Nanobody recognition of a helical surface on a CopG domain protein

The nanobody in this study covered a largely helical surface of a ribbon-helix-helix CopG domain-containing protein from Ruminococcus, where nonpolar side chains lay among glutamines, asparagines and arginines. All structures and binding outcomes described here were computed, and none was measured.

Target sequence: MCKIKTILTHVRIPEDIIDDIKREAEKKGTDISKEVVYMLRHYKHPLTPFVVIKIQNIVNRACTIAMRYAPDIVRELQRDMNELWKYLK

Starting nanobody sequence: QVQLQESGGGLVQAGGSLRLSCAASGNTGSINFSGWYRQAPGKEREFVAGIYSGGTTYYADSVKGRFTISRDNAKNTVYLQMNSLKPEDTAVYYCAVLQISDSPGGVPYYYWGQGTQVTVSS

Predicted structure:
Amino acid sequence: MCKIKTILTHVRIPEDIIDDIKREAEKKGTDISKEVVYMLRHYKHPLTPFVVIKIQNIVNRACTIAMRYAPDIVRELQRDMNELWKYLK
Amino acid sequence: QVQLQESGGGLVQAGGSLRLSCAASGNTGSINFSGWYRQAPGKEREFVAGIYSGGTTYYADSVKGRFTISRDNAKNTVYLQMNSLKPEDTAVYYCAVLQISDSPGGVPYYYWGQGTQVTVSS
């Protein structure tokens, strides 16, 4: 069996970031080290097609209804979606 | 980009009829919704009538039975037939469309026309 070797190392992490990692690990019932490894293994993955399509469908449905009741909300949703897609490049 | 041009407004006596047109040009694919709105002086803009790409129509209560929305997909044009006009129908009428993209990472957009004046005299 090839056991995965681990190496102890030291990094400086902003306190607000480490606090967020601690909360997520507690929510999942795991520890900080495992949560960090999970995040590092997944940080290069783009959003899955399922998530992208789901977000689009939610916004499209909201805009479709808003055209009858409050069409100005469509512009706000446009802006938010454009900003979201920028950050996920 | 989609450009919208309204036409067909004017002055008409109460009881009369007008037909408004909204011609869409530019990249007009995937328009999911087309609608008419109006704004009288001193009032907020209100929804008048709308048509979804599947053909379902909706009307404000104040115009039901008098106004009819329709669409000619070949011409990329939406119409509002206004019958039995009342002085209360006096307003600037705007058309708008909602364009939805099916491409991953797409964003819905809406576009507005410049408006056309409808004046109904008593």
């Amino acid at each position: 069996m090839c056991k995965i070797k681990t190496i102890l190392t030291h990094v400086r992490i902003p306190e607000d970031i480490i606090d967020d990692i601690k909360r997520e690990a507690e929510k999942k019932g795991t520890d900080i080290s495992k949560e960090v490894v999970y995040m590092l293994r997944h940080y290069k993955h783009p959003l899955t097609p399922f998530v992208v399509i789901k977000i689009q469908n939610i916004v499209n449905r909201a805009c479709t209804i808003a055209m009858r009741y409050a069409p100005d909300i469509v512009r706000e949703l446009q802006r938010d979606m454009n900003e979201l897609w920028k950050y996920l490049k | 980009q989609v450009q919208l041009q309204e036409s067909g407004g004017g002055l008409v006596q109460a009881g009369g009829s007008l037909r408004l047109s909204c011609a869409a040009s530019g990249n007009t694919g995937s328009i999911n919704f087309s609608g008419w709105y109006r704004q009288a002086p001193g009032k907020e803009r209100e929804f008048v009538a709308g048509i979804y790409s599947g053909g379902t129509t909706y009307y404000a209560d104040s115009v039901k039975g008098r106004f009819t929305i329709s669409r000619d997909n070949a011409k990329n044009t939406v119409y509002l037939q206004m019958n039995s006009l009342k002085p209360e129908d006096t307003a600037v009428y705007y058309c708008a469309v909602l364009q939805i993209s099916d491409s991953p990472g797409g964003v819905p957009y809406y576009y507005w026309g410049q408006g056309t004046q409808v004046t109904v005299s008593s």

Numbering is sequential along each chain and follows no antibody scheme. At the start, the binder's CDR3 loop contacted the target from Gln56 to Trp85, while CDR1, CDR2 and the framework gathered around target Thr64, Met67, Arg68 and Pro71. A script chose the mutations, all in the binder, and each design was made from and compared with the best so far, the incumbent.

The first design carried G106V in CDR3, where the glycine backbone had hydrogen-bonded to target Gln56 and Trp85. It was predicted to bind more weakly, and the starting sequence was kept. No reliable placement emerged. The loop, as it then stood, may have needed the flexibility or small size of glycine.

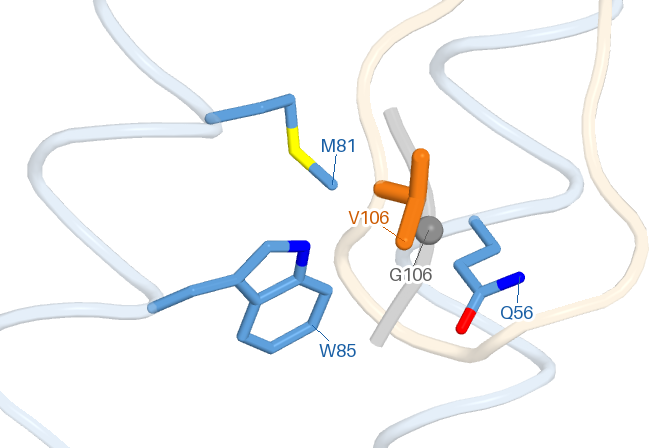
G106V is laid onto the earlier design's pose, with the old residue in gray, the new in orange, and target Gln56, Met81 and Trp85 in blue. These views use one predicted model apiece and draw its polar contacts as dashes; the text counts only contacts that most of the models share.

D102V and Y109H were made together in CDR3. Asp102 had only grazed target Gln56, whereas Tyr109 had rested against target Gln78 and hydrogen-bonded to Asn82. The predicted effect was positive, and both mutations entered the incumbent. Val102 remained marginal, but His109 formed a hydrogen bond to target Gln78. Elsewhere, binder Tyr37 reached target Pro71, the backbone of binder Ser101 bonded to target Asn60, and binder Tyr52 lost its bond to the target Thr64 backbone. A compact polar ring may have suited the glutamine, although neither mutation was tested alone.

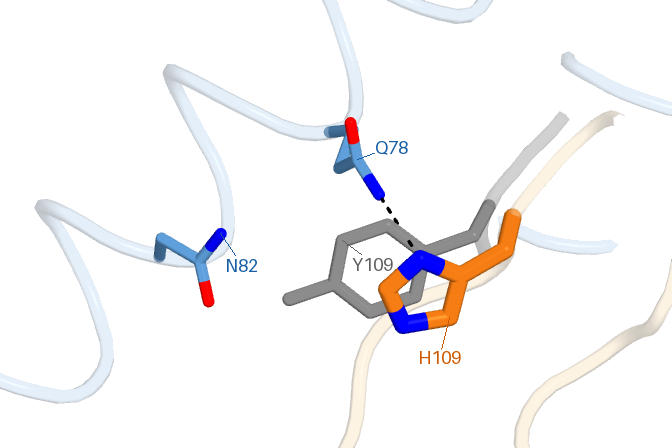
Y109H is shown with target Gln78 and Asn82.

The next design combined G106L and P108I. The Gly106 backbone had bonded to target Trp85, and Pro108, also in CDR3, had lain against target Val59 and Cys63 with a backbone bond to Gln78. The pair was strongly disfavored by the calculation. The binder could not be placed with confidence, possibly because replacing a glycine and a proline together altered the shape of the loop.

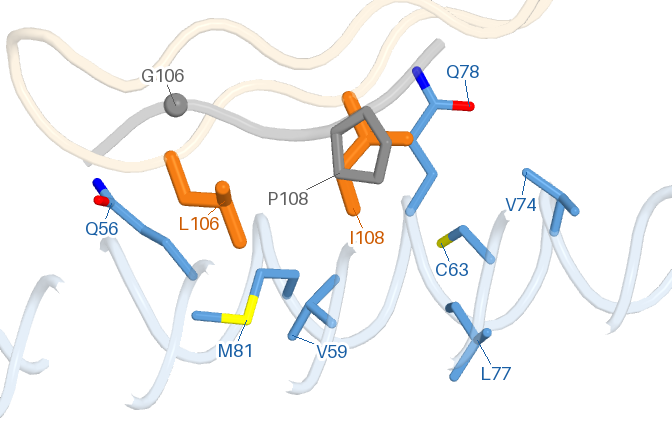
P108I and G106L are shown with target Gln56, Val59, Cys63, Gln78 and Met81.

Y110L changed a CDR3 tyrosine that had covered target Met67, Pro71 and Val74. This design was predicted to bind much more tightly and became the incumbent. Leucine covered the same three residues, while binder Pro104 gained contact with target Ile53 and binder Pro108 lost its backbone bond to target Gln78. Since the partners at position 110 were unchanged, the likely explanation was a better fit of the aliphatic side chain to this nonpolar patch.

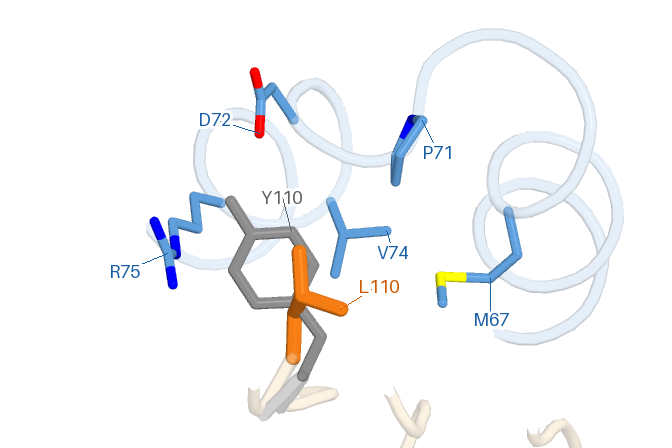
Y110L is shown with target Met67, Pro71, Asp72, Val74 and Arg75.

Four CDR3 mutations followed: S101P, S103G, V107K and H109Y. Both serines had hydrogen-bonded to target Gln56, and Ser101 also to Asn60. Val107 had touched target Gln78, Met81 and Asn82, and His109 had bonded to Gln78. The design was inferior by the score. Pro101 and Gly103 lost the serines' bonds, Lys107 bonded to target Asn82 but left Met81, and Tyr109 merely rested on Gln78. The lost hydrogen bonds may have outweighed those gained here and elsewhere.

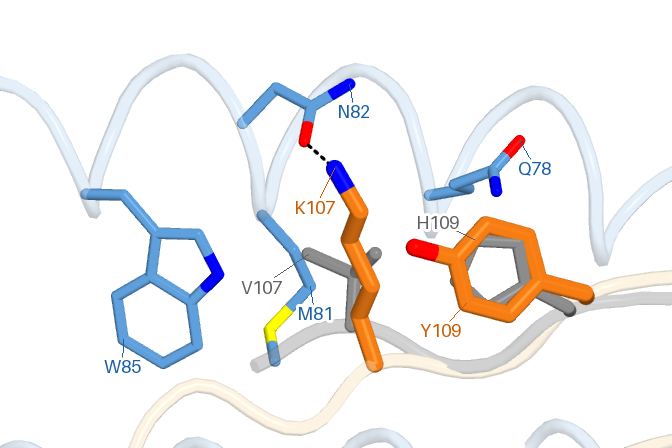
V107K and H109Y are shown with target Gln78, Met81, Asn82 and Trp85.

Another design joined F33N in CDR1 with L98D, V102Y and G105I in CDR3. Phe33 had lain on target Met67 and Arg68, and Leu98 on target Cys63, Thr64, Met67 and Val74. Val102 had brushed target Ile53 and Gln56, and the Gly105 backbone had bonded to target Gln56 and Trp85. The combination was predicted to be severely damaging. No dependable pose was found, and placing a charged aspartate against a mostly nonpolar patch was one plausible cause.

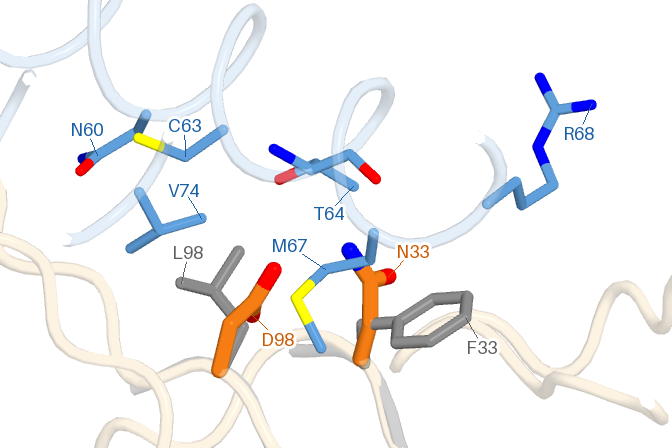
L98D and F33N are laid onto the earlier design's pose near target Cys63, Thr64, Met67, Arg68 and Val74.

F33L, Y58Q, I100L and L110V came next. Phe33 had contacted target Met67 and Arg68, the latter shared with Tyr58 of CDR2. Ile100 had met target Asn60, and Leu110 had covered target Met67, Pro71 and Val74. The predicted effect was strongly negative. In a shifted pose, Leu100 kept its partner, but Leu33 lost target Arg68, Gln58 scarcely reached it, and Val110 lost target Pro71. The smaller side chains probably left too much of this surface uncovered.

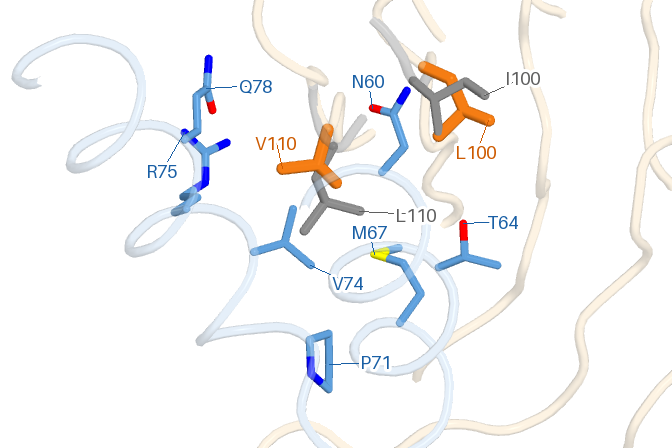
L110V and I100L are shown with target Asn60, Met67, Pro71 and Val74.

F33V alone replaced the ring that had rested on target Met67 and Arg68. The design was far inferior by the score. The nanobody adopted a different pose, with Val33 against target Pro49 and Ile53, which suggested that the large aromatic side chain had helped to fix the original orientation.

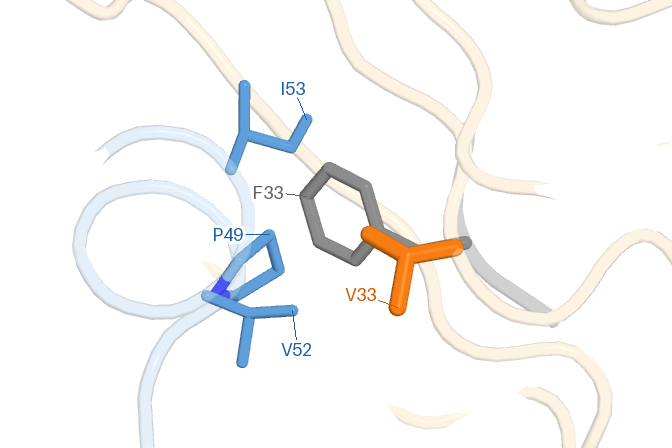
F33V is shown near target Pro49, Val52 and Ile53, with the old binder laid onto the new pose.

N32K and L98V altered a CDR1 asparagine hydrogen-bonded to target Thr64 and the leucine seated on target Cys63, Thr64, Met67 and Val74. Much weaker binding was predicted. The model gave no trustworthy arrangement of the complex. Valine may have been too short to fill the leucine's place, or lysine too long to replace the asparagine's bond.

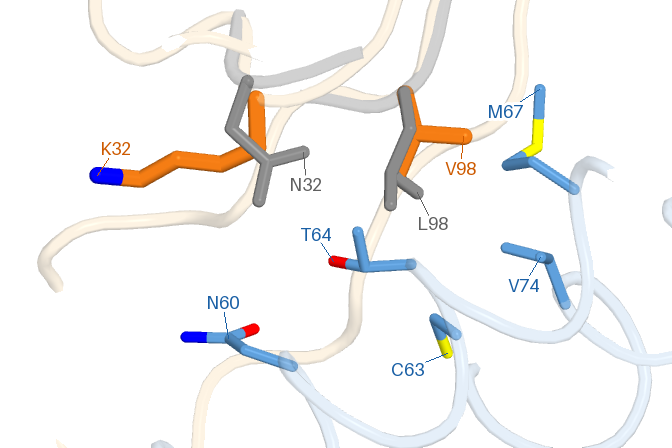
L98V and N32K are laid onto the earlier design's pose near target Asn60, Cys63, Thr64, Met67 and Val74.

L98Y changed the same leucine, together with G106A at the glycine whose backbone had bonded to target Gln56 and Trp85. The calculation heavily disfavored the pair. Crowding at either site was conceivable, but the pose was too uncertain for contacts to explain the result.

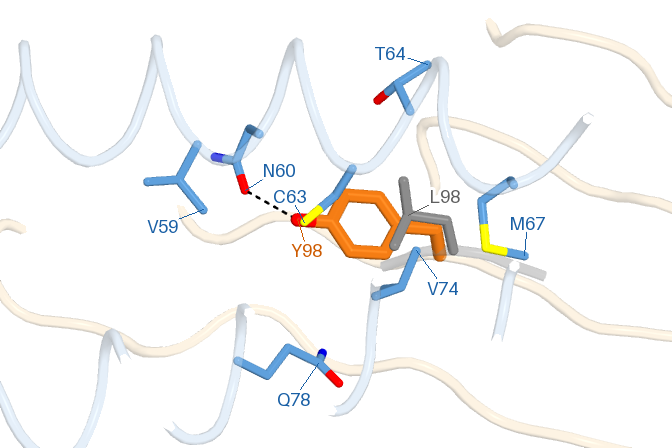
L98Y is shown among target residues including Cys63, Thr64, Met67 and Val74.

L98W was then made by itself, again facing target Cys63, Thr64, Met67 and Val74. It was predicted to be highly damaging. Tryptophan kept all these partners and added a hydrogen bond to Thr64, but backbone bonds along CDR3 were rearranged and binder Val107 lost target Gln78 and Met81. The bulky ring appeared to be accommodated at the expense of the rest of the loop.

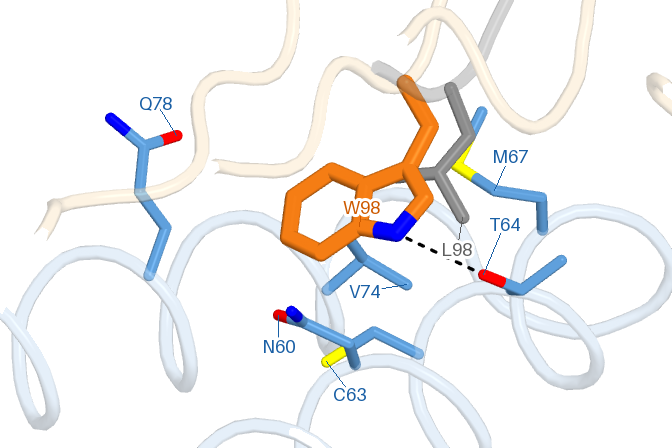
L98W is shown with target Asn60, Cys63, Thr64, Met67, Val74 and Gln78.

I31F, Y52D, P104G and G106V spanned all three CDRs. Ile31 had made no lasting contact, and Tyr52 had touched target Thr64 and bonded to Arg68. Pro104 had rested on target Ile53, and the Gly106 backbone had bonded to target Gln56 and Trp85. The design was superior by the score, and all four mutations were carried forward.

Neither Phe31 nor Asp52 engaged the target steadily, and Gly104 only skimmed target Trp85 and Lys89. Val106, however, nestled among target Ile55, Gln56, Val59 and Trp85 and kept the backbone bond to Trp85. Binder Ile100 gained target Val59, binder Val102 settled on target Gln56, and binder Asn32 moved its bond from target Thr64 to Asn60, while binder Ser101 and Ser103 lost backbone bonds. G106V had been disfavored in the starting sequence, so its effect apparently depended on context. The new glycine at 104 may have let the loop seat the valine, though no design isolated that pairing.

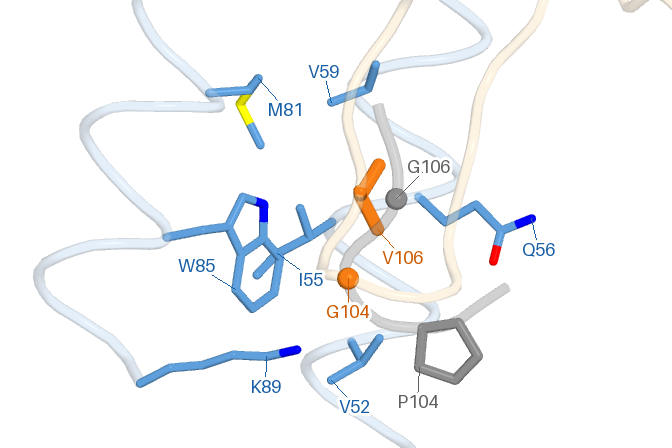
G106V and P104G are shown with target Ile55, Gln56, Val59, Trp85 and Lys89.

V106Y replaced the valine lying among target Ile55, Gln56, Val59 and Trp85. The design was predicted to bind more weakly. Tyrosine touched target Val52 and Gln56 but gave up Ile55, Val59 and Trp85, and was probably too large for the recess that valine had occupied.

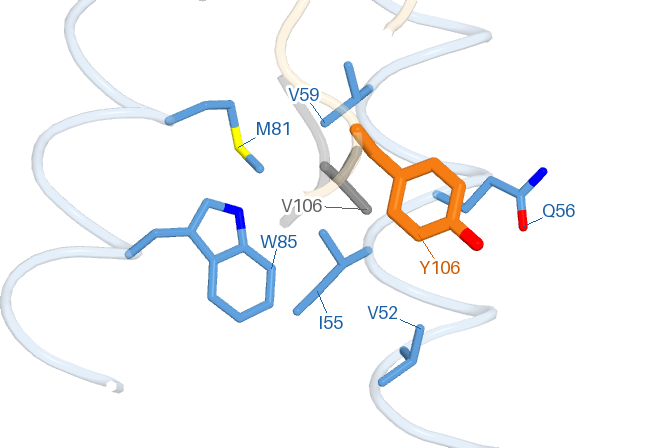
V106Y is shown with target Val52, Ile55, Gln56, Val59, Met81 and Trp85.

G105A was paired with P108M. Gly105 had lightly touched target Trp85 and Lys89, while Pro108 by now lay against target Val59, Cys63, Leu77, Gln78 and Met81. The predicted effect was large and negative. Ala105 made no stable contact, and Met108 gained target Asn60 and a backbone bond to Gln78 but lost Leu77 and Met81. A flexible chain may have been a poor substitute for a compact ring that also constrained the loop.

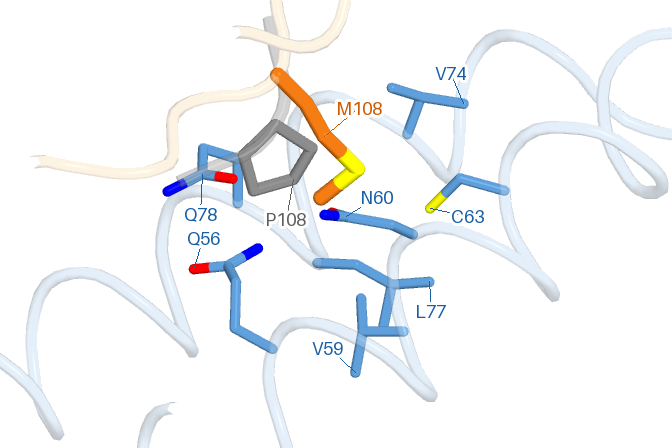
P108M is shown with target Val59, Asn60, Cys63, Leu77 and Gln78.

Y58E, G105F, P108F and H109W changed the same glycine and proline, along with the tyrosine on target Arg68 and the histidine bonded to target Gln78. This design was far inferior by the score. It had no well-defined pose, perhaps because three large rings could not fit along one short stretch of CDR3.

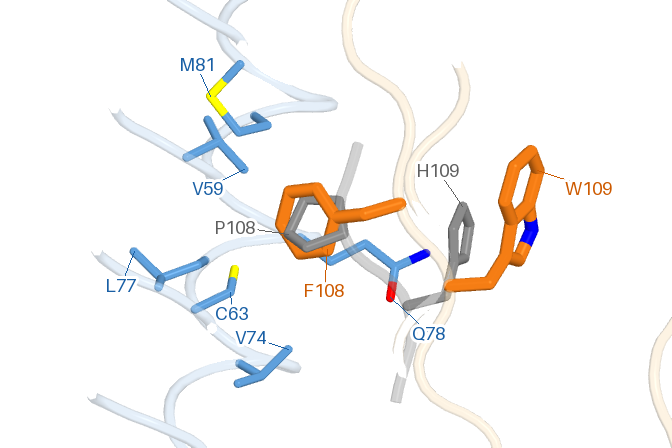
P108F and H109W are shown with target Val59, Cys63, Val74, Leu77, Gln78 and Met81.

Y58H, I100L, G104Y and P108N were introduced together. Tyr58 had contacted target Arg68, Ile100 target Val59 and Asn60, and Gly104, faintly, target Trp85 and Lys89. Pro108 had occupied the site lined by target Val59, Cys63, Leu77, Gln78 and Met81. The set was strongly disfavored by the calculation. His58 kept its partner and Tyr104 reached target Pro49 and Trp85, but Leu100 lost target Val59, and binder Val106 lost target Ile55 and Gln56. Asn108 bonded to target Asn60 and Gln78 while abandoning the proline's nonpolar partners, an exchange that probably cost more than it returned.

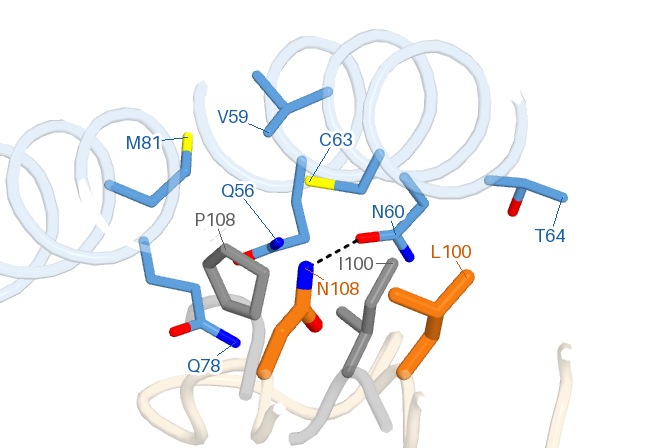
P108N and I100L are shown with target Val59, Asn60, Cys63, Gln78 and Met81.

Y58H was also combined with G105T, changing the tyrosine on target Arg68 and the glycine at the fringe of target Trp85 and Lys89. The pair was predicted to be tolerated, with essentially no change, and the incumbent was retained. His58 still lay against the arginine and Thr105 rested on the tryptophan, suggesting some latitude at both positions.

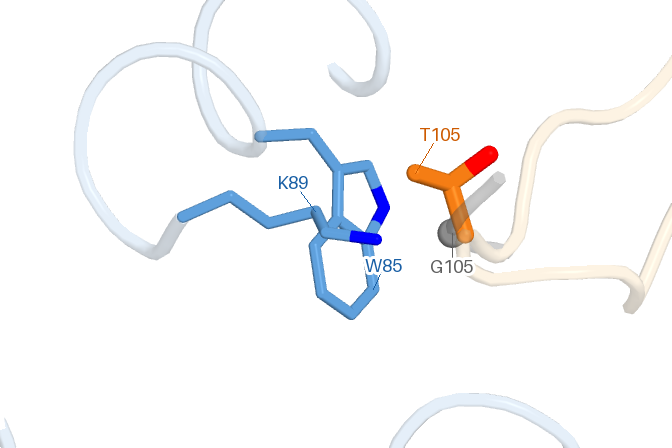
G105T is shown with target Trp85 and Lys89.

The best design overall was the twelfth, which carried I31F, Y52D, D102V, P104G, G106V, Y109H and Y110L. It was predicted to bind far more tightly than the starting nanobody. Its confidently modelled interface included a framework salt bridge from binder Arg45 to target Asp72.

Final nanobody sequence: QVQLQESGGGLVQAGGSLRLSCAASGNTGSFNFSGWYRQAPGKEREFVAGIDSGGTTYYADSVKGRFTISRDNAKNTVYLQMNSLKPEDTAVYYCAVLQISVSGGVVPHLYWGQGTQVTVSS

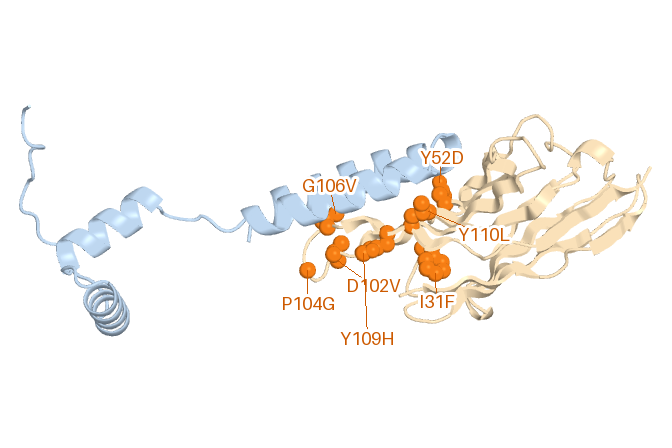
The whole final complex is shown with the target in pale blue, the binder in pale orange, and side chains that differ from the start as orange spheres.

Against this target, the predictions favored closely fitted, medium-sized nonpolar side chains in CDR3: Leu98 on target Cys63, Thr64 and Met67; Leu110 on target Met67, Pro71 and Val74; Pro108 among target Val59, Cys63, Leu77 and Met81; and Val106, in a loop containing Gly104, against target Ile55, Val59 and Trp85. They also favored aromatic Phe33 over target Met67 and Arg68. Around this core, the preferred design kept a ring at binder position 58, the framework aromatics Tyr37, Phe47 and Trp112, and hydrogen bonds from binder Asn32 and His109 to target Asn60 and Gln78, respectively.

Single mutations argued against valine at 33, tryptophan at 98, and tyrosine at 106 or 110. Every design that replaced Leu98 or Pro108 was strongly disfavored, although the proline was never changed alone. In general, the predictions favored preserving the nonpolar fit over adding bulk or hydrogen bonds at its expense.